This site asks a binder to satisfy the exposed backbone of a glycine-containing loop while fitting between helices that mix charged and nonpolar side chains. The target is a bacterial helix-hairpin-helix DNA-binding motif class 1 domain-containing protein, and the binder is a nanobody. All structures and binding outcomes here are predicted by computation; none is measured at the bench.

Target sequence: MRLAQWFCVAMWAGILVVPASAQVGKSVGLADVNTISQADLLNVPHMNPQIADAILAARPFDSITQLHELLLSHKLSAEQAAEVYAKVFVHINLNTATREEILLIPGAGKKMAREFDEYRPWKSFKQFDKEIGKYVGPDETARLAQYCFIPINLNTASDEDILSIPGVGPKLLAEFKEYRPYQSLKQFERAIGKYVDEKEVRRLARYVTVE

Starting nanobody: QVQLVESGGGLVQAGGSLRLSCAASRRTLIYFAMGWFRQAQGKEREFVATINWNGGITYYTNSVKGRFTISRDDATNTVYLQMNSLKPEDTAIYYCAADYDSGVYEDEDEDDYDYWGQGTQVTVSS

Predicted complex (target, then binder):
């Protein structure tokens, strides 16, 4: 039985922190290629209108390797692509990313890829800071974390964790929470599919889990 | 591809000092861990020191700790090895090496470094 309550004017103000890296890496300097504006994309190194248009037409990218193949097909060298990835990327799942995906993170080499794999399953960025920080120190660890995410539990995640997903604002946050509890990703896809198109559902589903 | 050229080697008396330089070209050292190795006549090449890409973490082989200092200057794209209190057993060809990986792994394995200089001779007389 749903009881219609009076409009509560109480604003949940002041606690909604400007997004900090919770479960999906973000920074003021690294943008998600799937949600970056066209204007900001054109300011990325080696961008021209042709490459930017190709990127926008191909969105959403499911992996950084898809973006990489697109850039190489437009004649960027691997070194030029790495300069692009200093500004835009497709987040990798810290627990399932391939070696190829990890090696596309600027400064992540064969030994870092081995460390990423060694500590799986990753449970938190606190663990990441501890284990990776041994090899690179805190500032470089924070830089590397921006490229990564750990899947967000749909049923237990905080508002901050959900808001850390690129392109998720307060309206979509409310819809994520409305359909709790989720028993499957398919249930999530159907519920969110009422509010966004199939491409956006697929993009969002990458970041979440029911377990 | 990064290209590395060492300089600063020479003949020095025991107890003396030398500063080796490794100049990089064709690519910046951003995200490169840098190392120094040495090879004495008739011996295998051995690890000396490594520094991560932003200079925050260093690692040294035990025989040089407290005497040698690795450093980097990204503005000049150069890595240094300051060698103090030199001993005759420090006599070797010294090589600069680069690894595209931002970490320092206490890894003495030369096979993890993809780019190498030609080497510079250091001779310490007794």
């Amino acid at each position: 039985m749903r009881l219609a309550q009076w409009f509560c004017v109480a604003m949940w103000a002041g606690i909604l922190v400007v997004p900090a890296s919770a479960q999906v890496g973000k920074s003021v300097g690294l943008a998600d290629v799937n949600t970056i504006s066209q204007a900001d994309l054109l300011n990325v190194p080696h961008m021209n209108p042709q490459i930017a248009d190709a990127i926008l037409a191909a969105r959403p990218f499911d992996s950084i390797t898809q973006l990489h193949e697109l850039l190489l097909s437009h004649k960027l060298s691997a070194e030029q692509a790495a300069e692009v990835y200093a500004k835009v990327f497709v987040h990798i799942n810290l627990n399932t990313a391939t070696r190829e995906e990890i090696l596309l993170i600027p400064g992540a080499g064969k030994k870092m890829a081995r460390e990423f794999d060694e500590y799986r399953p990753w449970k938190s960025f606190k663990q990441f800071d501890k284990e990776i920080g041994k090899y690179v120190g805190p500032d470089e660890t924070a830089r590397l974390a921006q490229y990564c995410f750990i899947p967000i539990n749909l049923n237990t995640a905080s508002d901050e964790d959900i808001l850390s997903i690129p392109g998720v604002g307060p309206k979509l946050l409310a819809e994520f929470k409305e359909y709790r509890p989720y028993q499957s990703l398919k249930q999530f896809e159907r519920a969110i599919g009422k509010y966004v198109d199939e491409k956006e559902v697929r993009r969002l589903a990458r970041y979440v889990t029911v377990e | 591809q990064v290209q590395l050229v060492e300089s600063g080697g020479g003949l020095v008396q025991a107890g003396g000092s030398l500063r080796l330089s490794c100049a990089a070209s064709r690519r910046t050292l951003i995200y490169f861990a840098m190392g120094w190795f040495r090879q004495a006549q008739g011996k295998e090449r051995e690890f000396v020191a490594t520094i991560n890409w932003n200079g925050g973490i260093t690692y040294y082989t035990n025989s040089v700790k407290g005497r040698f200092t690795i450093s980097r200057d990204d503005a000049t794209n150069t890595v240094y090895l300051q060698m103090n209190s030199l001993k005759p057993e420090d006599t070797a060809i010294y090589y600069c090496a680069a690894d595209y990986d931002s970490g320092v792994y206490e890894d003495e394995d030369e096979d993890d470094y993809d780019y190498w200089g030609q080497g510079t001779q250091v001779t310490v007389s007794s």

Numbering runs sequentially along each chain, without an antibody scheme. Initially, the binder's CDR3 residues Y100, D101 and S102 hydrogen-bond to the target backbone between G107 and M112, with CDR1 and CDR2 contacting the surrounding surface. Each trial makes replacements in the parent sequence, meaning the best nanobody so far.

Trial 1 changes I to L at position 57 and D to Q at position 101, and it underperforms badly in silico. In CDR2, L57 only grazes target V136, which isoleucine rests against. In CDR3, glutamine touches target K111 but loses aspartate's hydrogen bonds to the backbone of G109, K111 and M112. A carboxylate suits the exposed amides at the start of a helix, so this loss probably matters.

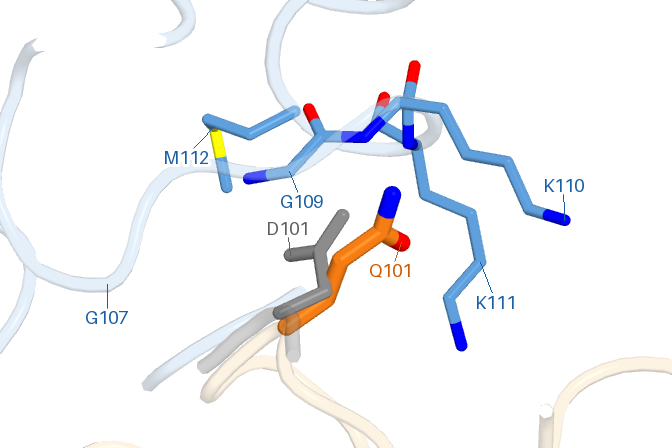
D to Q at position 101 near target G107 and G109 to M112, with the old side chain gray, the new one orange and target residues blue. Throughout, dashed lines are the polar contacts of just the one model drawn; the discussion ignores those that don't recur across predictions.

Trial 2, D to E at position 101 with S to A at position 102, underperforms in silico. Glutamate still bonds to the target backbone, even adding K110, while alanine gives up serine's side-chain bonds to target G107 and E140. Binder W53 and I57 also lose their contacts, perhaps because the longer acid changes how the nanobody sits.

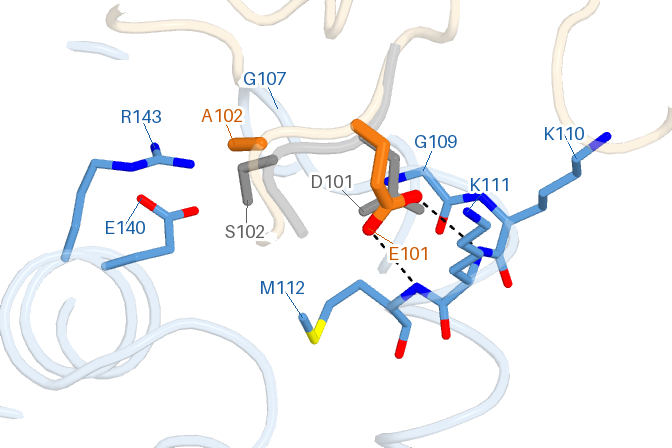
D to E at position 101 and S to A at position 102, with target G107, G109 to M112 and E140.

Trial 3 pairs Y to K at position 31 with Y to I at position 105 and underperforms by a wide margin in silico. In the parent sequence, Y31 in CDR1 lies against target P106, G107 and R143, and Y105 against K111, M112 and Y135. The variant cannot be placed reliably, and losing either ring could be responsible.

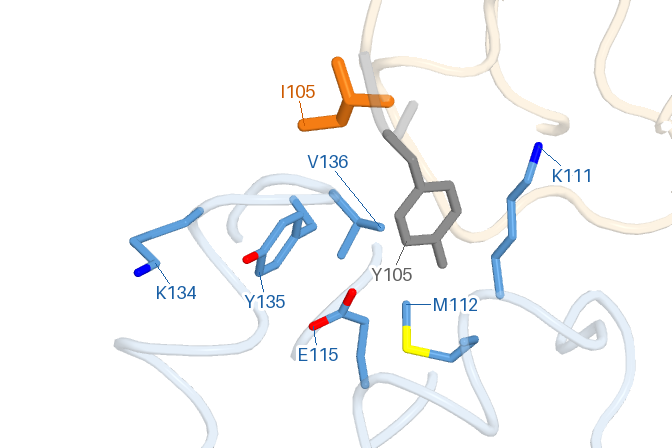
Y to I at position 105, near target K111, M112 and Y135.

In trial 4, R to S at position 27 and Y to F at position 31 together underperform heavily in silico. Serine cannot keep arginine's salt bridge to target E79. The nanobody shifts, F31 trades target G107 and R143 for A82 and E83, and the CDR2 contacts disappear, suggesting that CDR1 helps set the orientation.

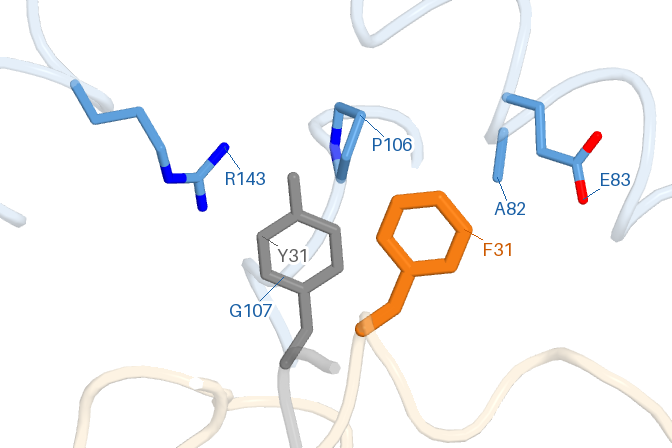
Y to F at position 31, with target A82, E83, P106, G107 and R143.

Trial 5 changes S to A at position 102 and G to I at position 103, and it outperforms the parent sequence in silico. Where glycine hardly reaches the target, isoleucine nestles against K111, M112, E115 and Y135, and its backbone bonds to K111. A102 retains the backbone bond to target G107. Binder D101 gains a bond to target K110 and binder Y105 switches its bond from target M112 to E115, although V104 loses its bond to target Y135. The added nonpolar burial plausibly outweighs the losses, but neither replacement is tested alone. Both are carried forward.

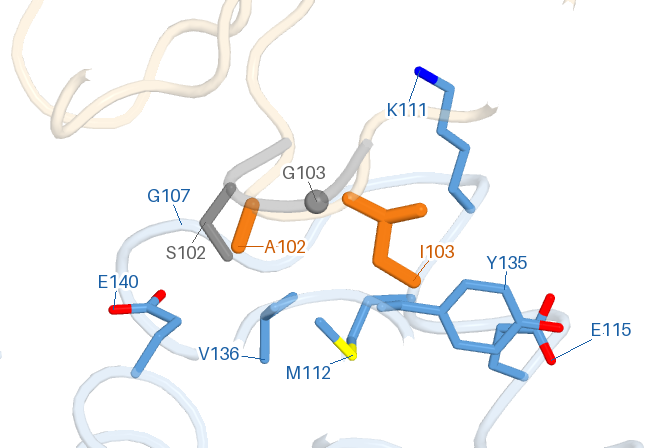
S to A at position 102 and G to I at position 103, among target G107, K111, M112, E115, Y135 and E140.

Trial 6, Y to F at position 31 plus I to F at position 103, greatly underperforms the new parent sequence in silico. F31 keeps tyrosine's partners, and F103 keeps isoleucine's while adding target I132 and V136. The contacts do not explain the drop.

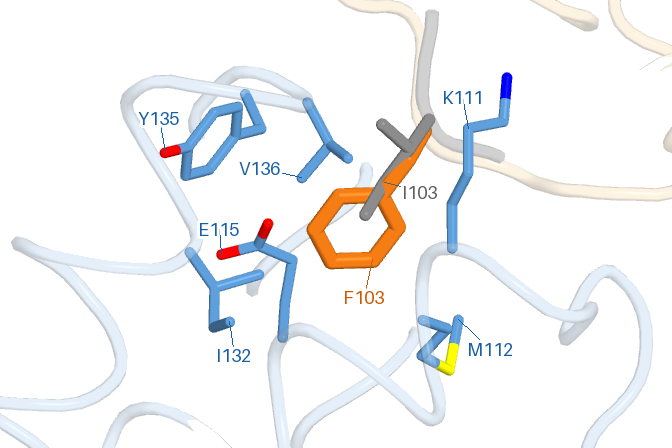
I to F at position 103, beside target M112, I132, Y135 and V136.

With D to E at position 101 and I to N at position 103, trial 7 underperforms severely in silico. No dependable binding geometry emerges. The replacements lengthen the acid that holds target G109 to M112 and put a polar amide where isoleucine meets M112 and Y135, so either could do harm.

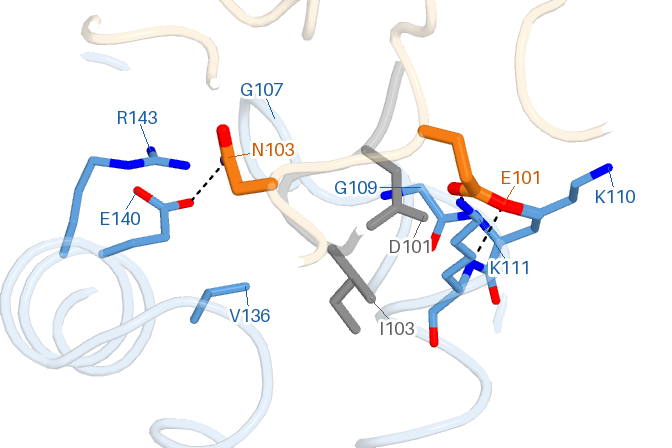
D to E at position 101 and I to N at position 103, with target G109, K111, V136 and E140.

Trial 8 changes Y to L at position 100 and A to S at position 102, and the pair underperforms in silico. Serine recovers its bonds to target G107 and E140. Leucine merely brushes the loop, whereas tyrosine lies against target P106 and G107 and bonds to the G107 backbone. That looser fit may be the cost.

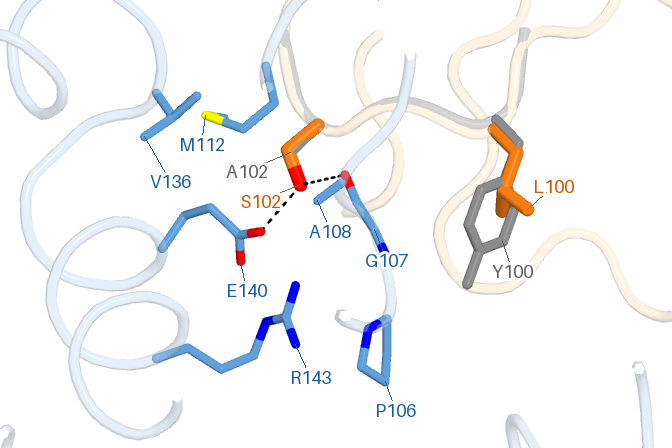
Y to L at position 100 and A to S at position 102, near target P106, G107 and E140.

Trial 9 combines Y to H at position 31 with W to R at position 53 and underperforms in silico. The smaller H31 no longer reaches target R143. R53 exchanges tryptophan's hydrogen bond to target E140 for a salt bridge, but approaches the positive R143, which may cancel the benefit.

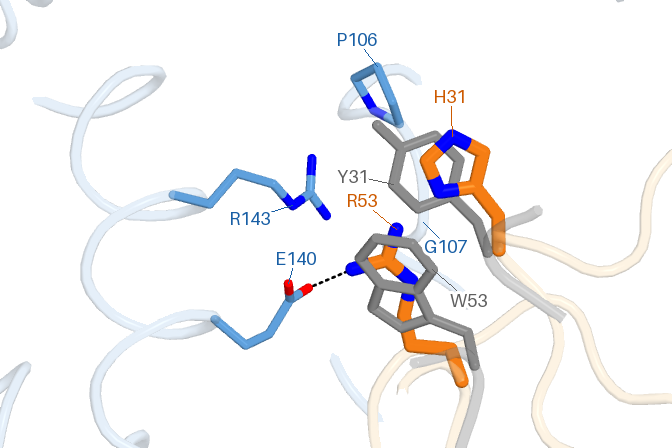
Y to H at position 31 and W to R at position 53, with target P106, G107, E140 and R143.

In trial 10, T to V at position 28 with Y to R at position 100 underperforms sharply in silico, leaving no trustworthy model of the complex. T28 only skims target E79 in the parent sequence, so removing the Y100 ring from target P106 and G107 is the likelier cause, though unproven.

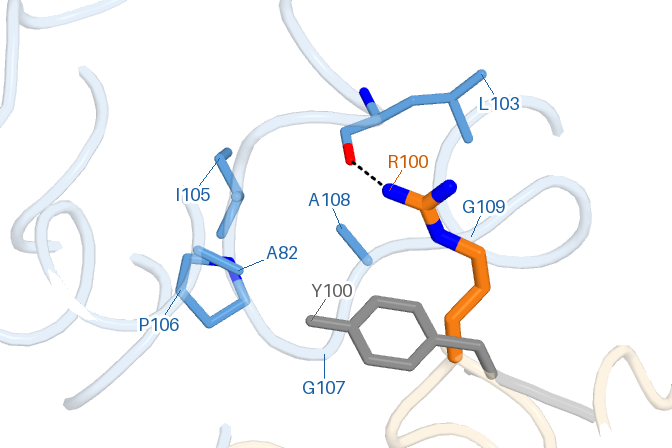
Y to R at position 100, beside target I105 to G109.

Trial 11 changes T to I at position 28 and I to R at position 103; in silico, it underperforms substantially. I28 makes no lasting contact. R103 abandons isoleucine's site around target M112 and Y135 to pair with E140, close to the like-charged R143. The nanobody moves and its Y31 leaves target P106 and G107, so the salt bridge appears a poor exchange.

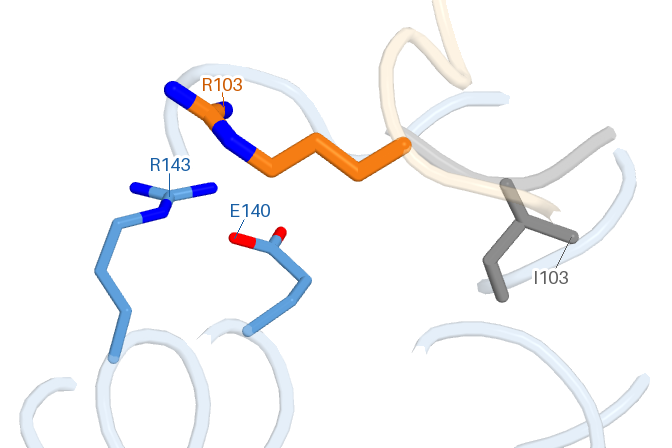
I to R at position 103 near target E140 and R143, with the old binder laid onto the new pose.

Trial 12, Y to S at position 31 and W to K at position 53, underperforms markedly in silico. Serine holds none of tyrosine's contacts with target P106, G107 and R143. Lysine, like arginine earlier, pairs with target E140 while sitting near R143, so lost packing and repulsion may both contribute.

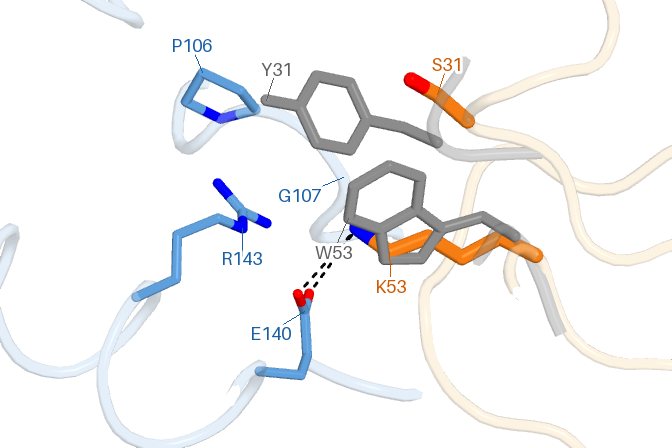
Y to S at position 31 and W to K at position 53, with target P106, G107, E140 and R143.

Replacing V to R at position 104 and Y to G at position 105, trial 13 underperforms drastically in silico. Its placement is uncertain. Glycine removes a ring that contacts target K111 and Y135 and bonds to E115, while arginine adds positive charge where valine lightly touches K111. Either is a plausible liability.

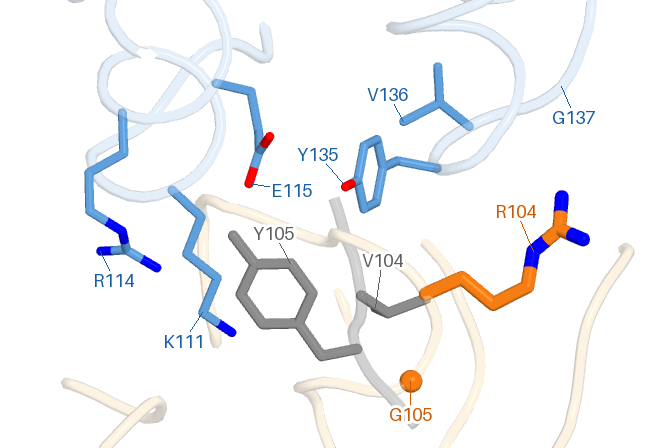
V to R at position 104 and Y to G at position 105, near target K111, R114, E115 and Y135.

Trial 14 joins Y to Q at position 31 with I to F at position 103 and underperforms badly in silico. Q31 finds no stable partner, F103 gains target V136 but loses E115, and binder W53 and I57 disengage. Both F103 variants fare poorly, but both also lack Y31, so the blame cannot be assigned.

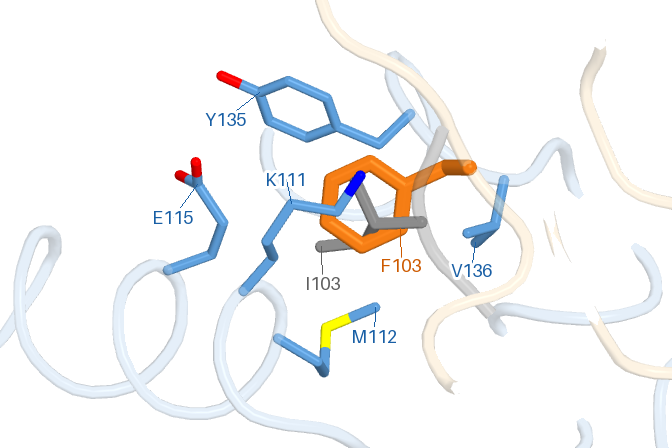
I to F at position 103, among target K111, M112, E115, Y135 and V136.

Trial 15, A to I at position 102 with Y to N at position 113, outperforms the parent sequence in silico. I102 preserves the backbone bond to target G107 and the contact with E140, and now also fits against G107, M112, V136 and L144. Position 113 goes from a glancing contact with target K111 to nothing persistent. Filling the nonpolar patch is the likely gain, although it is not isolated, and it comes despite binder W53 losing its hydrogen bond and I57 its contact. Both replacements are kept.

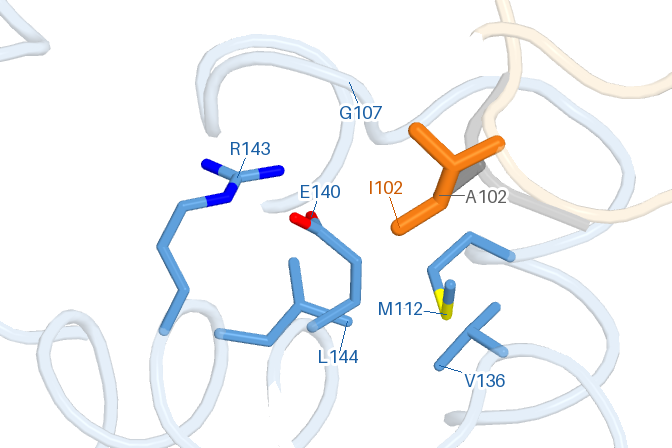
A to I at position 102, with target G107, M112, V136, E140 and L144.

Trial 16 changes R to H at position 27 and D to Y at position 101, and it greatly underperforms the updated parent sequence in silico. No reliable arrangement is found. Tyrosine presumably cannot reproduce aspartate's compact bonding to target G109 through M112, and histidine may not reach target E79 as arginine does.

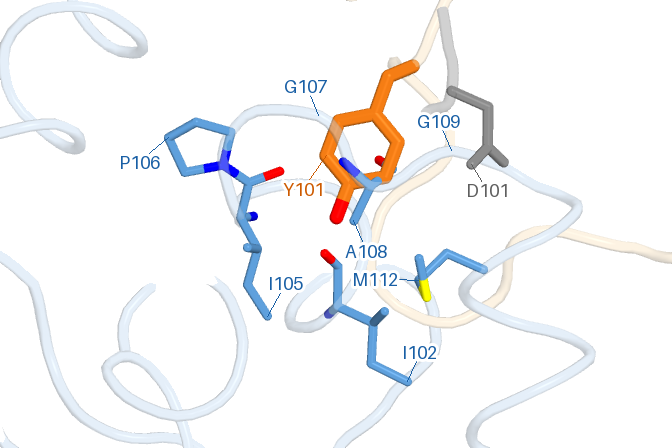
D to Y at position 101 near target G107, G109 and M112, with the variant laid onto the earlier design's pose.

The best design comes from trial 15 and far outperforms the start in silico, with a confidently predicted interface. It carries S to I at position 102, G to I at position 103 and Y to N at position 113.

Final nanobody: QVQLVESGGGLVQAGGSLRLSCAASRRTLIYFAMGWFRQAQGKEREFVATINWNGGITYYTNSVKGRFTISRDDATNTVYLQMNSLKPEDTAIYYCAADYDIIVYEDEDEDDNDYWGQGTQVTVSS

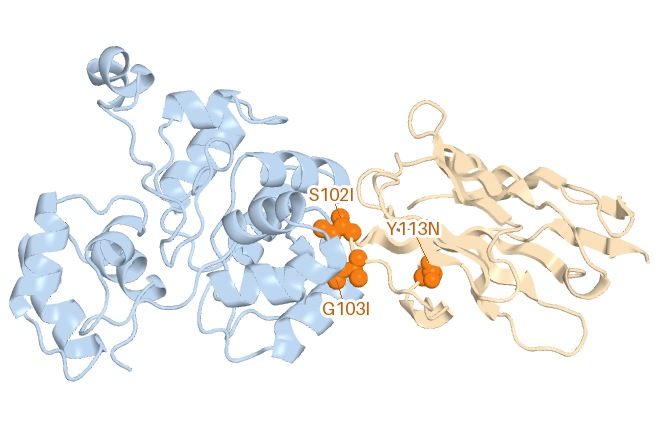
The whole final complex, with the target pale blue, the binder pale orange and side chains that differ from the start as orange spheres.

The predictions favor a CDR3 that combines backbone recognition with nonpolar packing. That means aspartate at 101 against target G109 to M112, isoleucine at 102 toward M112, V136 and L144, and isoleucine at 103 against K111, M112 and Y135. Around this core, the favored binder keeps Y31 and Y100 on the target loop, Y105 beside target Y135, W53 on target E140 and R27 by target E79, while its CDR3 acids pair with target K110, K111 and R114.

Because replacements come in pairs, the cautions for individual positions are inferences. The predictions disfavor larger residues at 101, polar or charged ones at 103, removal of the interface tyrosines, and positive side chains that reach target E140 only by approaching R143.